User: How can an antibody grip a site that mixes positive and negative charges with polar loops and greasy side chains? The target is a DUF503 domain-containing protein from Savagea, and the binder is an antibody Fv.

Target sequence: MIVSYECTFFIPAVHSLKAKRSIVQRMVQRARQRYNVSVSEVDFQDVWQRATIAVVAVSETKAVAEREVERVLALFESEVEWELTELVKDYF

Starting binder: VH: QVQLVESGPEMRKPGESLKISCKTSGYNFIKYYIAWVRQLPGKGLQWMGIIDPKDGWIRYHPSVQGHVTMSTDSSLTTAYLQWSSLKASDTGIYYCARLKDDDDKPAGLDSWGQGTLVTVSS VL: DIQLTQSPDSLAVSLGERATINCKSSQSLLFSSNGKNYLAWYQHKSGQPPKLLFFWASTRASGVSDRFSGSGSGTDFTLTIDNLQAEDVALYYCQHLYELPLNFGQGTKLEIK

Computed backbone of the complex, before any changes:
């Protein structure tokens, strides 16, 4: 079972691409280190205050895979200045 | 003193390869993006793209995507622009420049190389 | 992509008079979160690299004469050169820094009348 979330964030405190890339890279690396997921920034790389991050997990059951992805989303939402603006869920 | 020194003028035929350089000094090379900007005959300044020397992250202008390659060597504090197969339409002046951040906001291209003339003709 | 259109393409102005160059953006360059307009101006003299004049529309770069001023917001921006001097003969470009690609305007040629 494969669970895929595409999470789009607005990050109003960031005013440059370099600052955005630094924050996004830190959170992506933290997610990879803590959870059994594949994770990457997949859209809005050219825009200073937006990012779409894809998070994918595979497990024997949908429930286990989705739990890992939900933990990553909770990690991203724990950032005070990251506002989730769109969430697209897919199950395979 | 911030300084960007580009390699000298180049003459080539269509289909040949070329790599030009932009040697930097006087600042922390990995802290700032390096941009490439060109001026083709009879045209204005054209944005070509940027590279982050810290990790090699690159964004090209669509008009040069797949035609040029940007790279850096942090040990030499040098940025490079490279063609695997030049076209006559590549004839022009190529500038490297530093993208300045001021208070985490982009503040423009504050330091420029002197420009490299590239001439491509049969 | 954001496009910048400068006007006029060229102008001739008498010494000591005022030159005005306009730049219009296809979309707003104002970051509402910080109130900054992400627009820069450059001077490009023959045989020299471009020189940064202004960033954030109206912030003067180091070493730029106070005869120059930048103004405007949103989509409409202006570079003004007061008391025009012979040394001001150049091409002038606006550039946005709002999002990649960081496109330039087509340029404006300034000459002495």
């Amino acid at each position: 079972m494969i669970v895929s979330y595409e999470c789009t964030f607005f990050i109003p405190a960031v005013h440059s691409l370099k600052a955005k890339r630094s924050i996004v890279q830190r959170m992506v690396q933290r997610a990879r280190q803590r959870y059994n997921v594949s994770v990457s920034e997949v859209d809005f790389q050219d825009v200073w205050q937006r990012a779409t991050i894809a998070v994918v997990a595979v497990s024997e059951t949908k429930a286990v895979a989705e739990r890992e992805v939900e933990r990553v989303l909770a990690l991203f939402e724990s950032e005070v200045e990251w506002e989730l603006t769109e969430l697209v869920k897919d199950y395979f | 003193q911030v300084q960007l020194v580009e390699s000298g003028p180049e003459m080539r035929k269509p289909g040949e390869s070329l790599k030009i350089s932009c040697k930097t000094s006087g600042y922390n090379f990995i802290k700032y993006y390096i941009a490439w900007v060109r001026q083709l005959p009879g045209k204005g300044l054209q944005w070509m793209g940027i590279i982050d020397p810290k990790d090699g992250w690159i964004r090209y202008h669509p008009s040069v995507q797949g035609h040029v390659t940007m790279s850096t060597d942090s040990s030499l504090t040098t940025a490079y622009l490279q063609w695997s197969s030049l076209k006559a339409s590549d004839t022009g002046i190529y500038y490297c420049a530093r993208l300045k951040d001021d208070d985490d906001k982009p503040a423009g291209l504050d330091s420029w190389g002197q420009g490299t003339l590239v001439t491509v003709s049969s | 992509d954001i496009q910048l259109t400068q006007s006029p393409d060229s102008l001739a102005v008498s010494l000591g008079e005022r030159a005005t160059i306009n730049c219009k953006s296809s979309q707003s360059l104002l970051f509402s979160s910080n109130g900054k307009n992400y627009l820069a101006w450059y001077q490009h003299k023959s045989g020299q690299p471009p020189k940064l004049l202004f960033f954030w529309a109206s912030t003067r770069a180091s070493g730029v004469s106070d005869r120059f001023s930048g103004s405007g917001s949103g989509t409409d921006f202006t570079l003004t050169i007061d008391n025009l001097q012979a040394e001001d003969v150049a091409l002038y470009y606006c550039q946005h820094l709002y999002e990649l690609p960081l496109n330039f305007g087509q340029g404006t040629k300034l000459e002495i009348k």

Model: It has to cover nonpolar surface while finding partners for the polar groups it shields from water. All structures and binding outcomes here are computed rather than measured. H: and L: mark the binder's heavy and light chains, each numbered sequentially, and target residues have no prefix. Each variant is built on the reference, the best design so far, and compared with it.

User: Does H:Asp104Val + L:Ser33Asp make this a better binder?

Model: No, it is predicted to be a worse one. The pair trades an acid in CDR-H3 for a nonpolar branch and adds an acid to CDR-L1. Neither the start nor the variant is placed reliably on the target, so contacts cannot explain the decline.

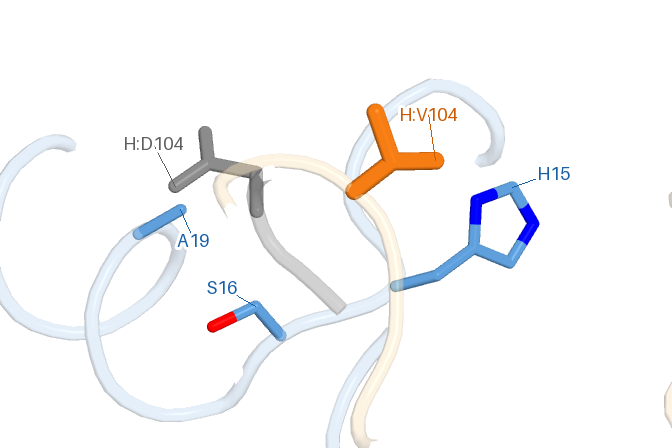
H:Asp104Val is shown with the old side chain gray, the new one orange, and target His15, Ser16 and Ala19 blue. Only one of the repeated predictions is pictured each time, with dashes for its possible hydrogen bonds; the text goes by what most predictions agree on, which may be fewer bonds.

User: How does H:Asp101Leu + L:Tyr38Ile bind compared with the reference?

Model: It is predicted to bind more weakly. Aliphatic side chains replace a CDR-H3 carboxylate and a CDR-L1 phenol. Both lose hydrogen-bonding ability, though the binding geometry is too uncertain to identify any lost partner.

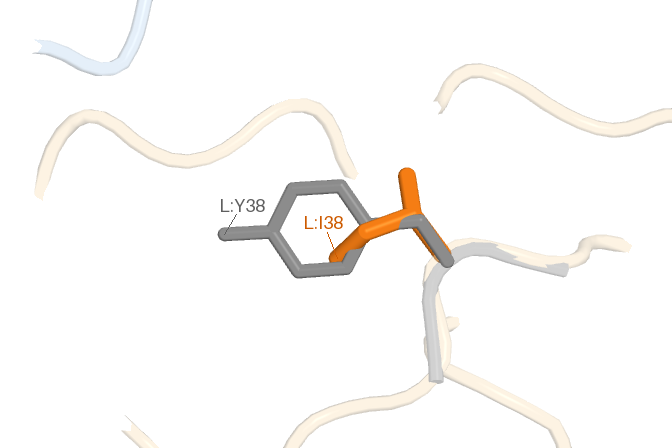
L:Tyr38Ile is shown with the old binder overlaid on the new pose and no target residue within range.

User: Is binding lost with H:Tyr33Lys + H:Trp57Tyr?

Model: Yes, predicted binding declines. CDR-H1 exchanges a ring for a flexible positive side chain, and CDR-H2 gets a smaller ring. Losing aromatic surface may hurt, but there is no dependable structure to check.

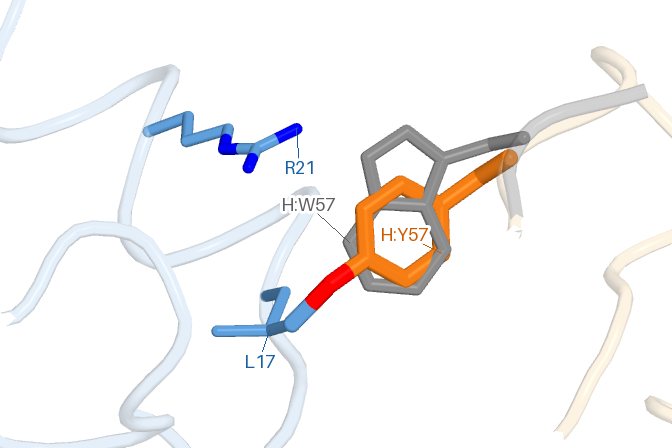
H:Trp57Tyr appears by target Leu17 and Arg21, with the old binder overlaid on the new pose.

User: Does H:Asp104Ile + L:Tyr98Phe improve the binder?

Model: No, the prediction is worse. CDR-L3 loses a hydroxyl, and H:Asp104 again becomes a branched hydrophobic residue. That position may prefer polarity, but both of its variants carry a second mutation and neither docks convincingly.

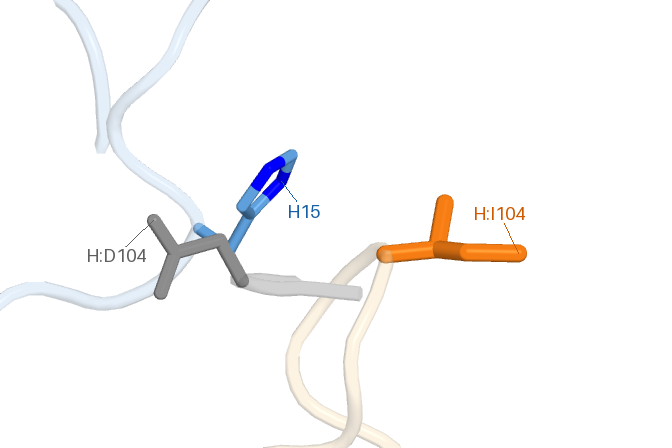
H:Asp104Ile appears near target His15, with the old binder overlaid on the new pose.

User: Describe how H:Lys31Gln + L:Leu100Lys compares with the reference.

Model: Its modelled binding is weaker. A positive charge leaves CDR-H1, and another replaces a nonpolar side chain in CDR-L3. With the complex still unresolved, the cause is unclear.

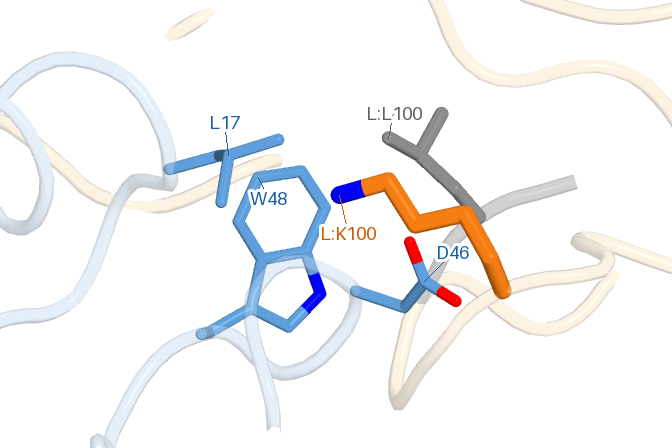
L:Leu100Lys is shown with target Leu17, Asp46 and Trp48.

User: Is binding lost with H:Lys31Asp + H:Asp52Trp?

Model: Yes, it is expected to decline. One mutation reverses a CDR-H1 charge, and the other replaces a small CDR-H2 acid with a bulky indole. No trustworthy contacts separate their effects, and the start remains the reference.

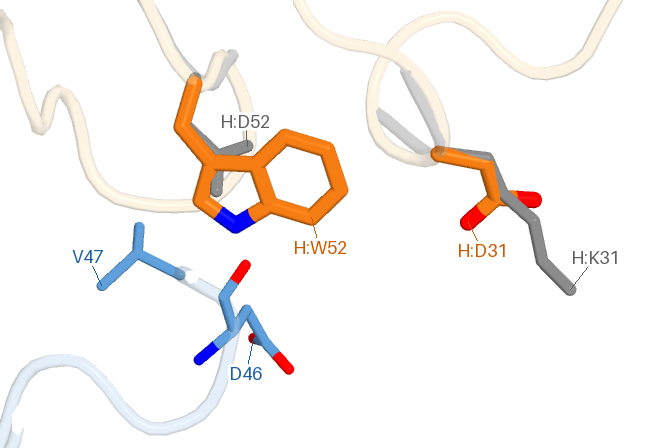
H:Lys31Asp + H:Asp52Trp appears with target Asp46 and Val47, the old binder overlaid on the new pose.

User: Does H:Tyr33Phe + L:Ser33Thr make a better binder?

Model: Yes, it does in the prediction, and it becomes the reference. The complex now has a credible arrangement. In CDR-H1, H:Phe33 lies against target Leu17 and Lys18. In CDR-L1, L:Thr33 rests on Pro12 and hydrogen-bonds to His15 and Gln49.

Dropping the tyrosine hydroxyl may suit the nonpolar surface of the leucine and the lysine's stem, while threonine keeps serine's hydroxyl and adds a methyl for packing. Either mutation, or both, could be responsible.

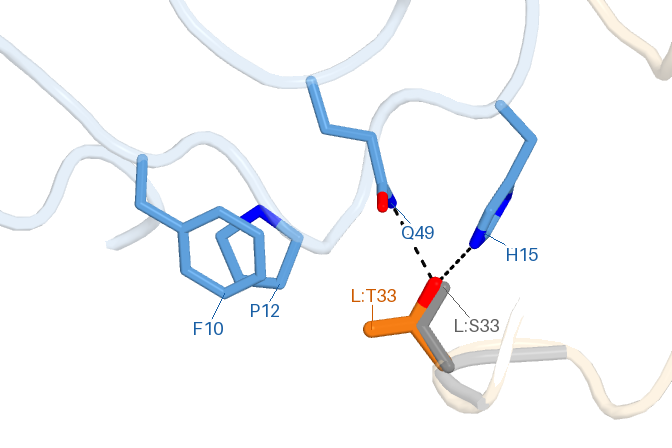
L:Ser33Thr is shown with target Phe10, Pro12, His15 and Gln49.

User: How does H:Trp57Tyr + L:Thr33Asp compare with this reference?

Model: It is predicted to bind more weakly, and its placement becomes uncertain. In the reference, H:Trp57 spans target Leu17, Arg21 and Gln45, a patch that tyrosine may cover less well. Aspartate also brings charge to where L:Thr33 meets the nonpolar ring of Pro12.

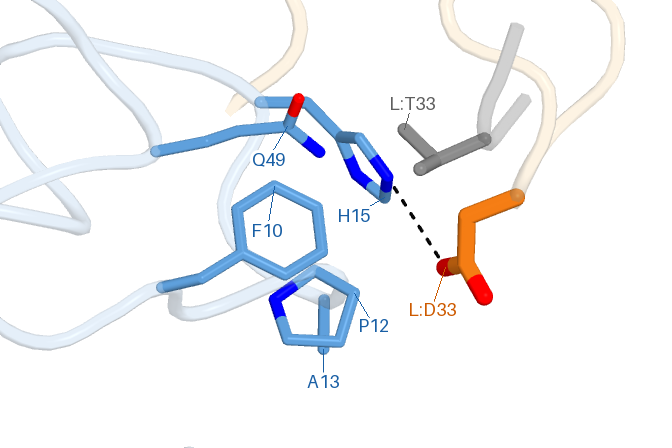
L:Thr33Asp is shown with target Phe10, Pro12, Ala13, His15 and Gln49.

User: Is binding lost with H:Asp102Glu + L:Tyr98Leu?

Model: No, predicted binding is about the same, so the reference stays. Lengthening the CDR-H3 acid loses its backbone hydrogen bond to target Ser16, while L:Leu98 only grazes Trp48, as tyrosine does. New contacts may compensate: H:Arg59 leans on Gln45, and His15 gains packing from L:Phe31 and a hydrogen bond from L:Asn34.

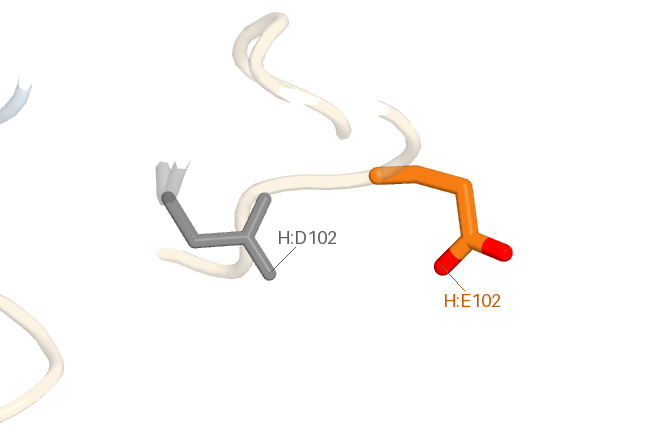
H:Asp102Glu is shown with the old binder overlaid on the new pose and no target residue close enough to draw.

User: Does L:Tyr38Lys + L:Glu99Met improve the binder?

Model: Yes, predicted binding improves, and both mutations carry forward. L:Lys38 keeps the tyrosine's hydrogen bond to the target His15 backbone but gives up its packing against Trp48. L:Phe31 settles onto His15, while the L:Leu97 backbone loses a hydrogen bond to Trp48.

In CDR-L3, L:Met99 only brushes Asp46, Val47 and Trp48, like the glutamate it replaces. Removing a negative charge near Asp46 might ease repulsion, but the contacts alone do not explain the gain.

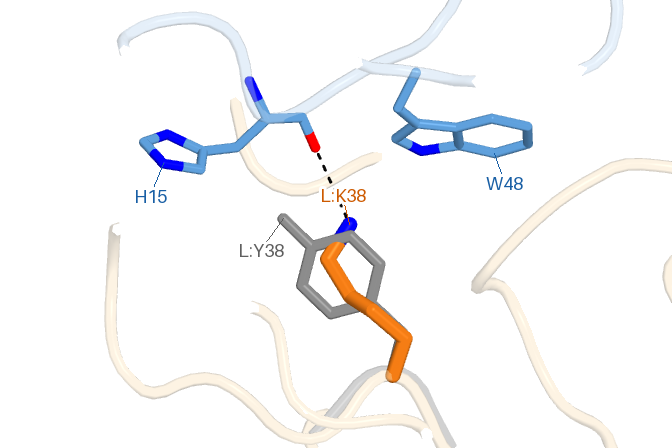
L:Tyr38Lys is shown with target His15 and Trp48.

User: Describe how L:Thr33Asp + L:Met99Thr binds relative to the reference.

Model: Its computed binding is weaker. L:Asp33 still hydrogen-bonds to target His15 and Gln49, but loses both the packing against Pro12 and a bond to its backbone. L:Lys38 also loses its bond to His15. In exchange, L:Thr99 bonds to the Asp46 backbone and H:Asp103 meets Ser16, apparently too little to compensate.

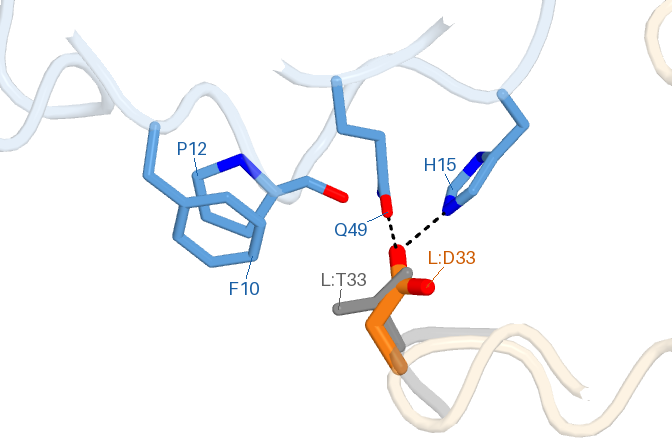
L:Thr33Asp appears among target Phe10, Pro12, His15 and Gln49.

User: Is binding lost with H:Trp57Glu + L:Tyr98Val?

Model: Yes, predicted binding falls sharply, leaving no reliable arrangement. Glutamate could in principle pair with target Arg21, but it lacks the broad face that H:Trp57 lays over Leu17, Arg21 and Gln45. Since L:Tyr98 hardly reaches Trp48, losing the tryptophan is the likelier cause, though the pair does not isolate it.

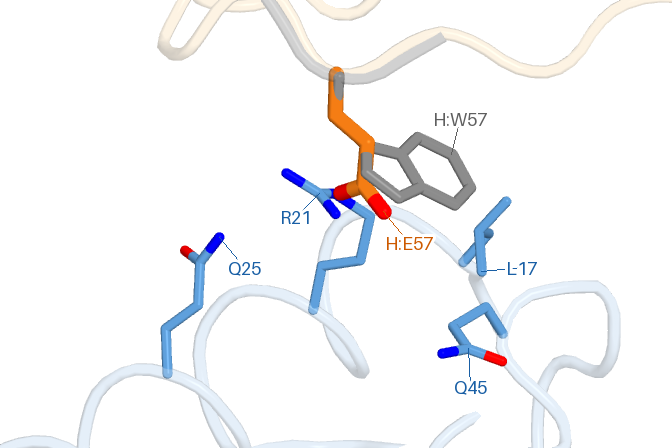
H:Trp57Glu appears with target Leu17, Arg21, Gln25 and Gln45, the variant overlaid on the earlier design's pose.

User: Does H:Tyr32Phe + L:Leu100Trp make a better binder?

Model: No, it is predicted to be far worse, with no settled binding mode. H:Tyr32 in CDR-H1 only skims target Lys18. L:Leu100, however, nestles among Leu17, Asp46 and Trp48 and shares a backbone-to-backbone hydrogen bond with Asp46. An indole may be too large for that space and pry the backbones apart.

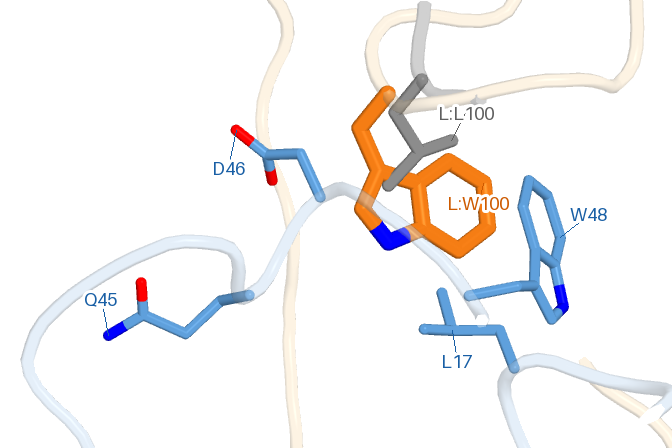
L:Leu100Trp is shown with target Leu17, Gln45, Asp46 and Trp48.

User: How does H:Leu99Phe + H:Lys100Ser compare with the reference?

Model: It is predicted to bind far more tightly and becomes the reference. Neither CDR-H3 position makes a lasting target contact, before or after. Elsewhere, H:Asp52 gains packing against target Arg21, while L:Leu100 loses its packing with Leu17 and L:Leu102 with Trp48.

These shifts do not account for so large a gain. The added ring and the small, neutral serine might help shape the loop for binding, but that is an inference.

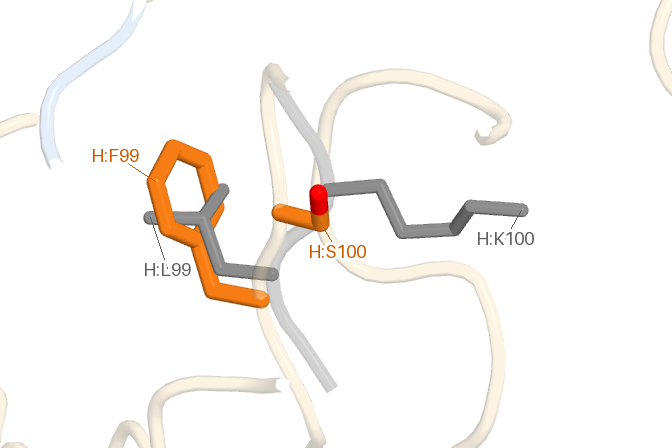
H:Leu99Phe + H:Lys100Ser is shown with no target residue near enough to draw.

User: Is binding lost with H:Arg59His + L:Leu97Gln?

Model: No, it is roughly preserved in the prediction, and the reference is unchanged. The salt bridge from H:Arg59 in CDR-H2 to target Asp46 gives way to a glancing contact. In CDR-L3, L:Gln97 stays at the fringe of Trp48, like the leucine, and L:Leu100 regains Leu17. The salt bridge may be dispensable, or that packing may offset its loss.

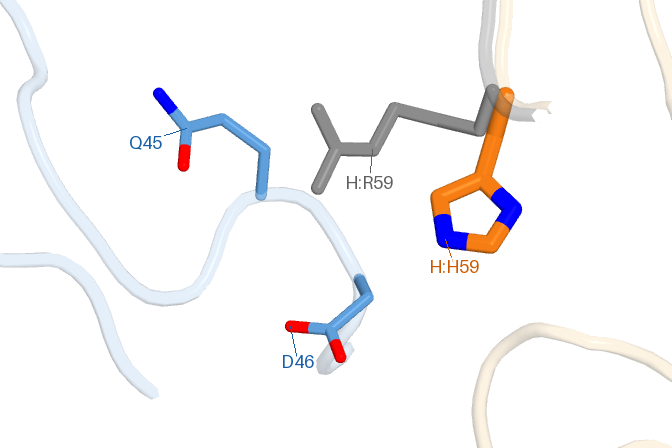
H:Arg59His is shown with target Gln45 and Asp46.

User: Does H:Arg59Tyr + L:Leu100Tyr improve the binder?

Model: No, its predicted binding is far worse, and it cannot be placed with confidence. The pair removes the arginine that pairs with target Asp46 and puts a ring where L:Leu100 fits against Asp46 and Trp48. The histidine variant tolerates losing that salt bridge, so crowding at the leucine's position seems more likely, although H:Tyr59 could contribute.

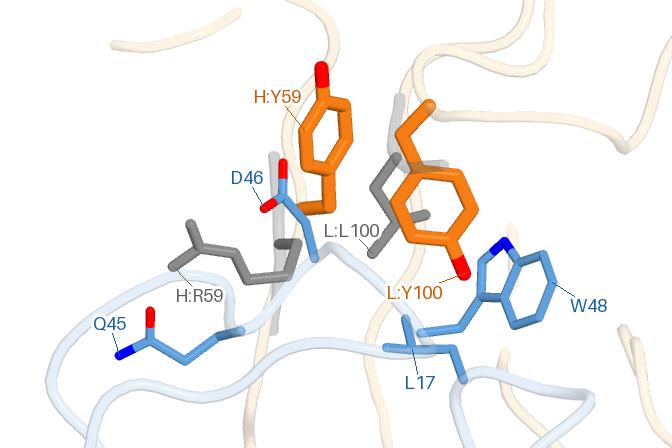
H:Arg59Tyr + L:Leu100Tyr is shown with target Leu17, Gln45, Asp46 and Trp48.

User: Which design is best overall?

Model: The one carrying H:Tyr33Phe + H:Leu99Phe + H:Lys100Ser + L:Ser33Thr + L:Tyr38Lys + L:Glu99Met. It has a confidently modelled interface and is predicted to bind far better than the start.

Final binder: VH: QVQLVESGPEMRKPGESLKISCKTSGYNFIKYFIAWVRQLPGKGLQWMGIIDPKDGWIRYHPSVQGHVTMSTDSSLTTAYLQWSSLKASDTGIYYCARFSDDDDKPAGLDSWGQGTLVTVSS VL: DIQLTQSPDSLAVSLGERATINCKSSQSLLFSTNGKNKLAWYQHKSGQPPKLLFFWASTRASGVSDRFSGSGSGTDFTLTIDNLQAEDVALYYCQHLYMLPLNFGQGTKLEIK

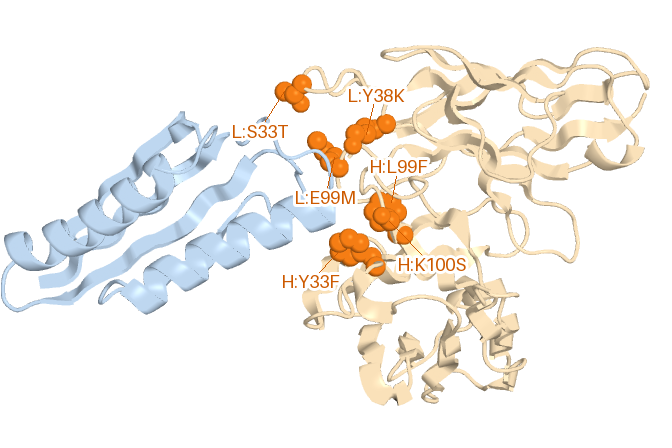
The final complex shows the target pale blue, the binder pale orange, and side chains that differ from the start as orange spheres.

User: What does this target want from a binder?

Model: At the target's helix, the predictions favor aromatic faces flanked by acids. H:Phe33 and H:Trp57 cover Leu17 and Arg21, H:Asp52 forms salt bridges with Lys18 and Arg21, and H:Asp55 engages Arg21 and Gln25. Nearby, H:Asp101 hydrogen-bonds to Trp48 and the Leu17 backbone, and H:Asp102 to Ser16.

At the target's loops, they favor small, neutral L:Thr33 beside Pro12, the L:Phe31 ring against His15, Trp48 and Gln49, and a donor such as L:Lys38 for the His15 backbone. Medium-sized, aliphatic L:Leu100 suits Asp46 and Trp48. Behind the interface, they favor H:Phe99 and H:Ser100 together.

They disfavor aspartate in place of L:Thr33, tyrosine or glutamate in place of H:Trp57, and lysine or large rings in place of L:Leu100. Because every mutation comes paired with another, these warnings rest on recurring patterns rather than isolated effects.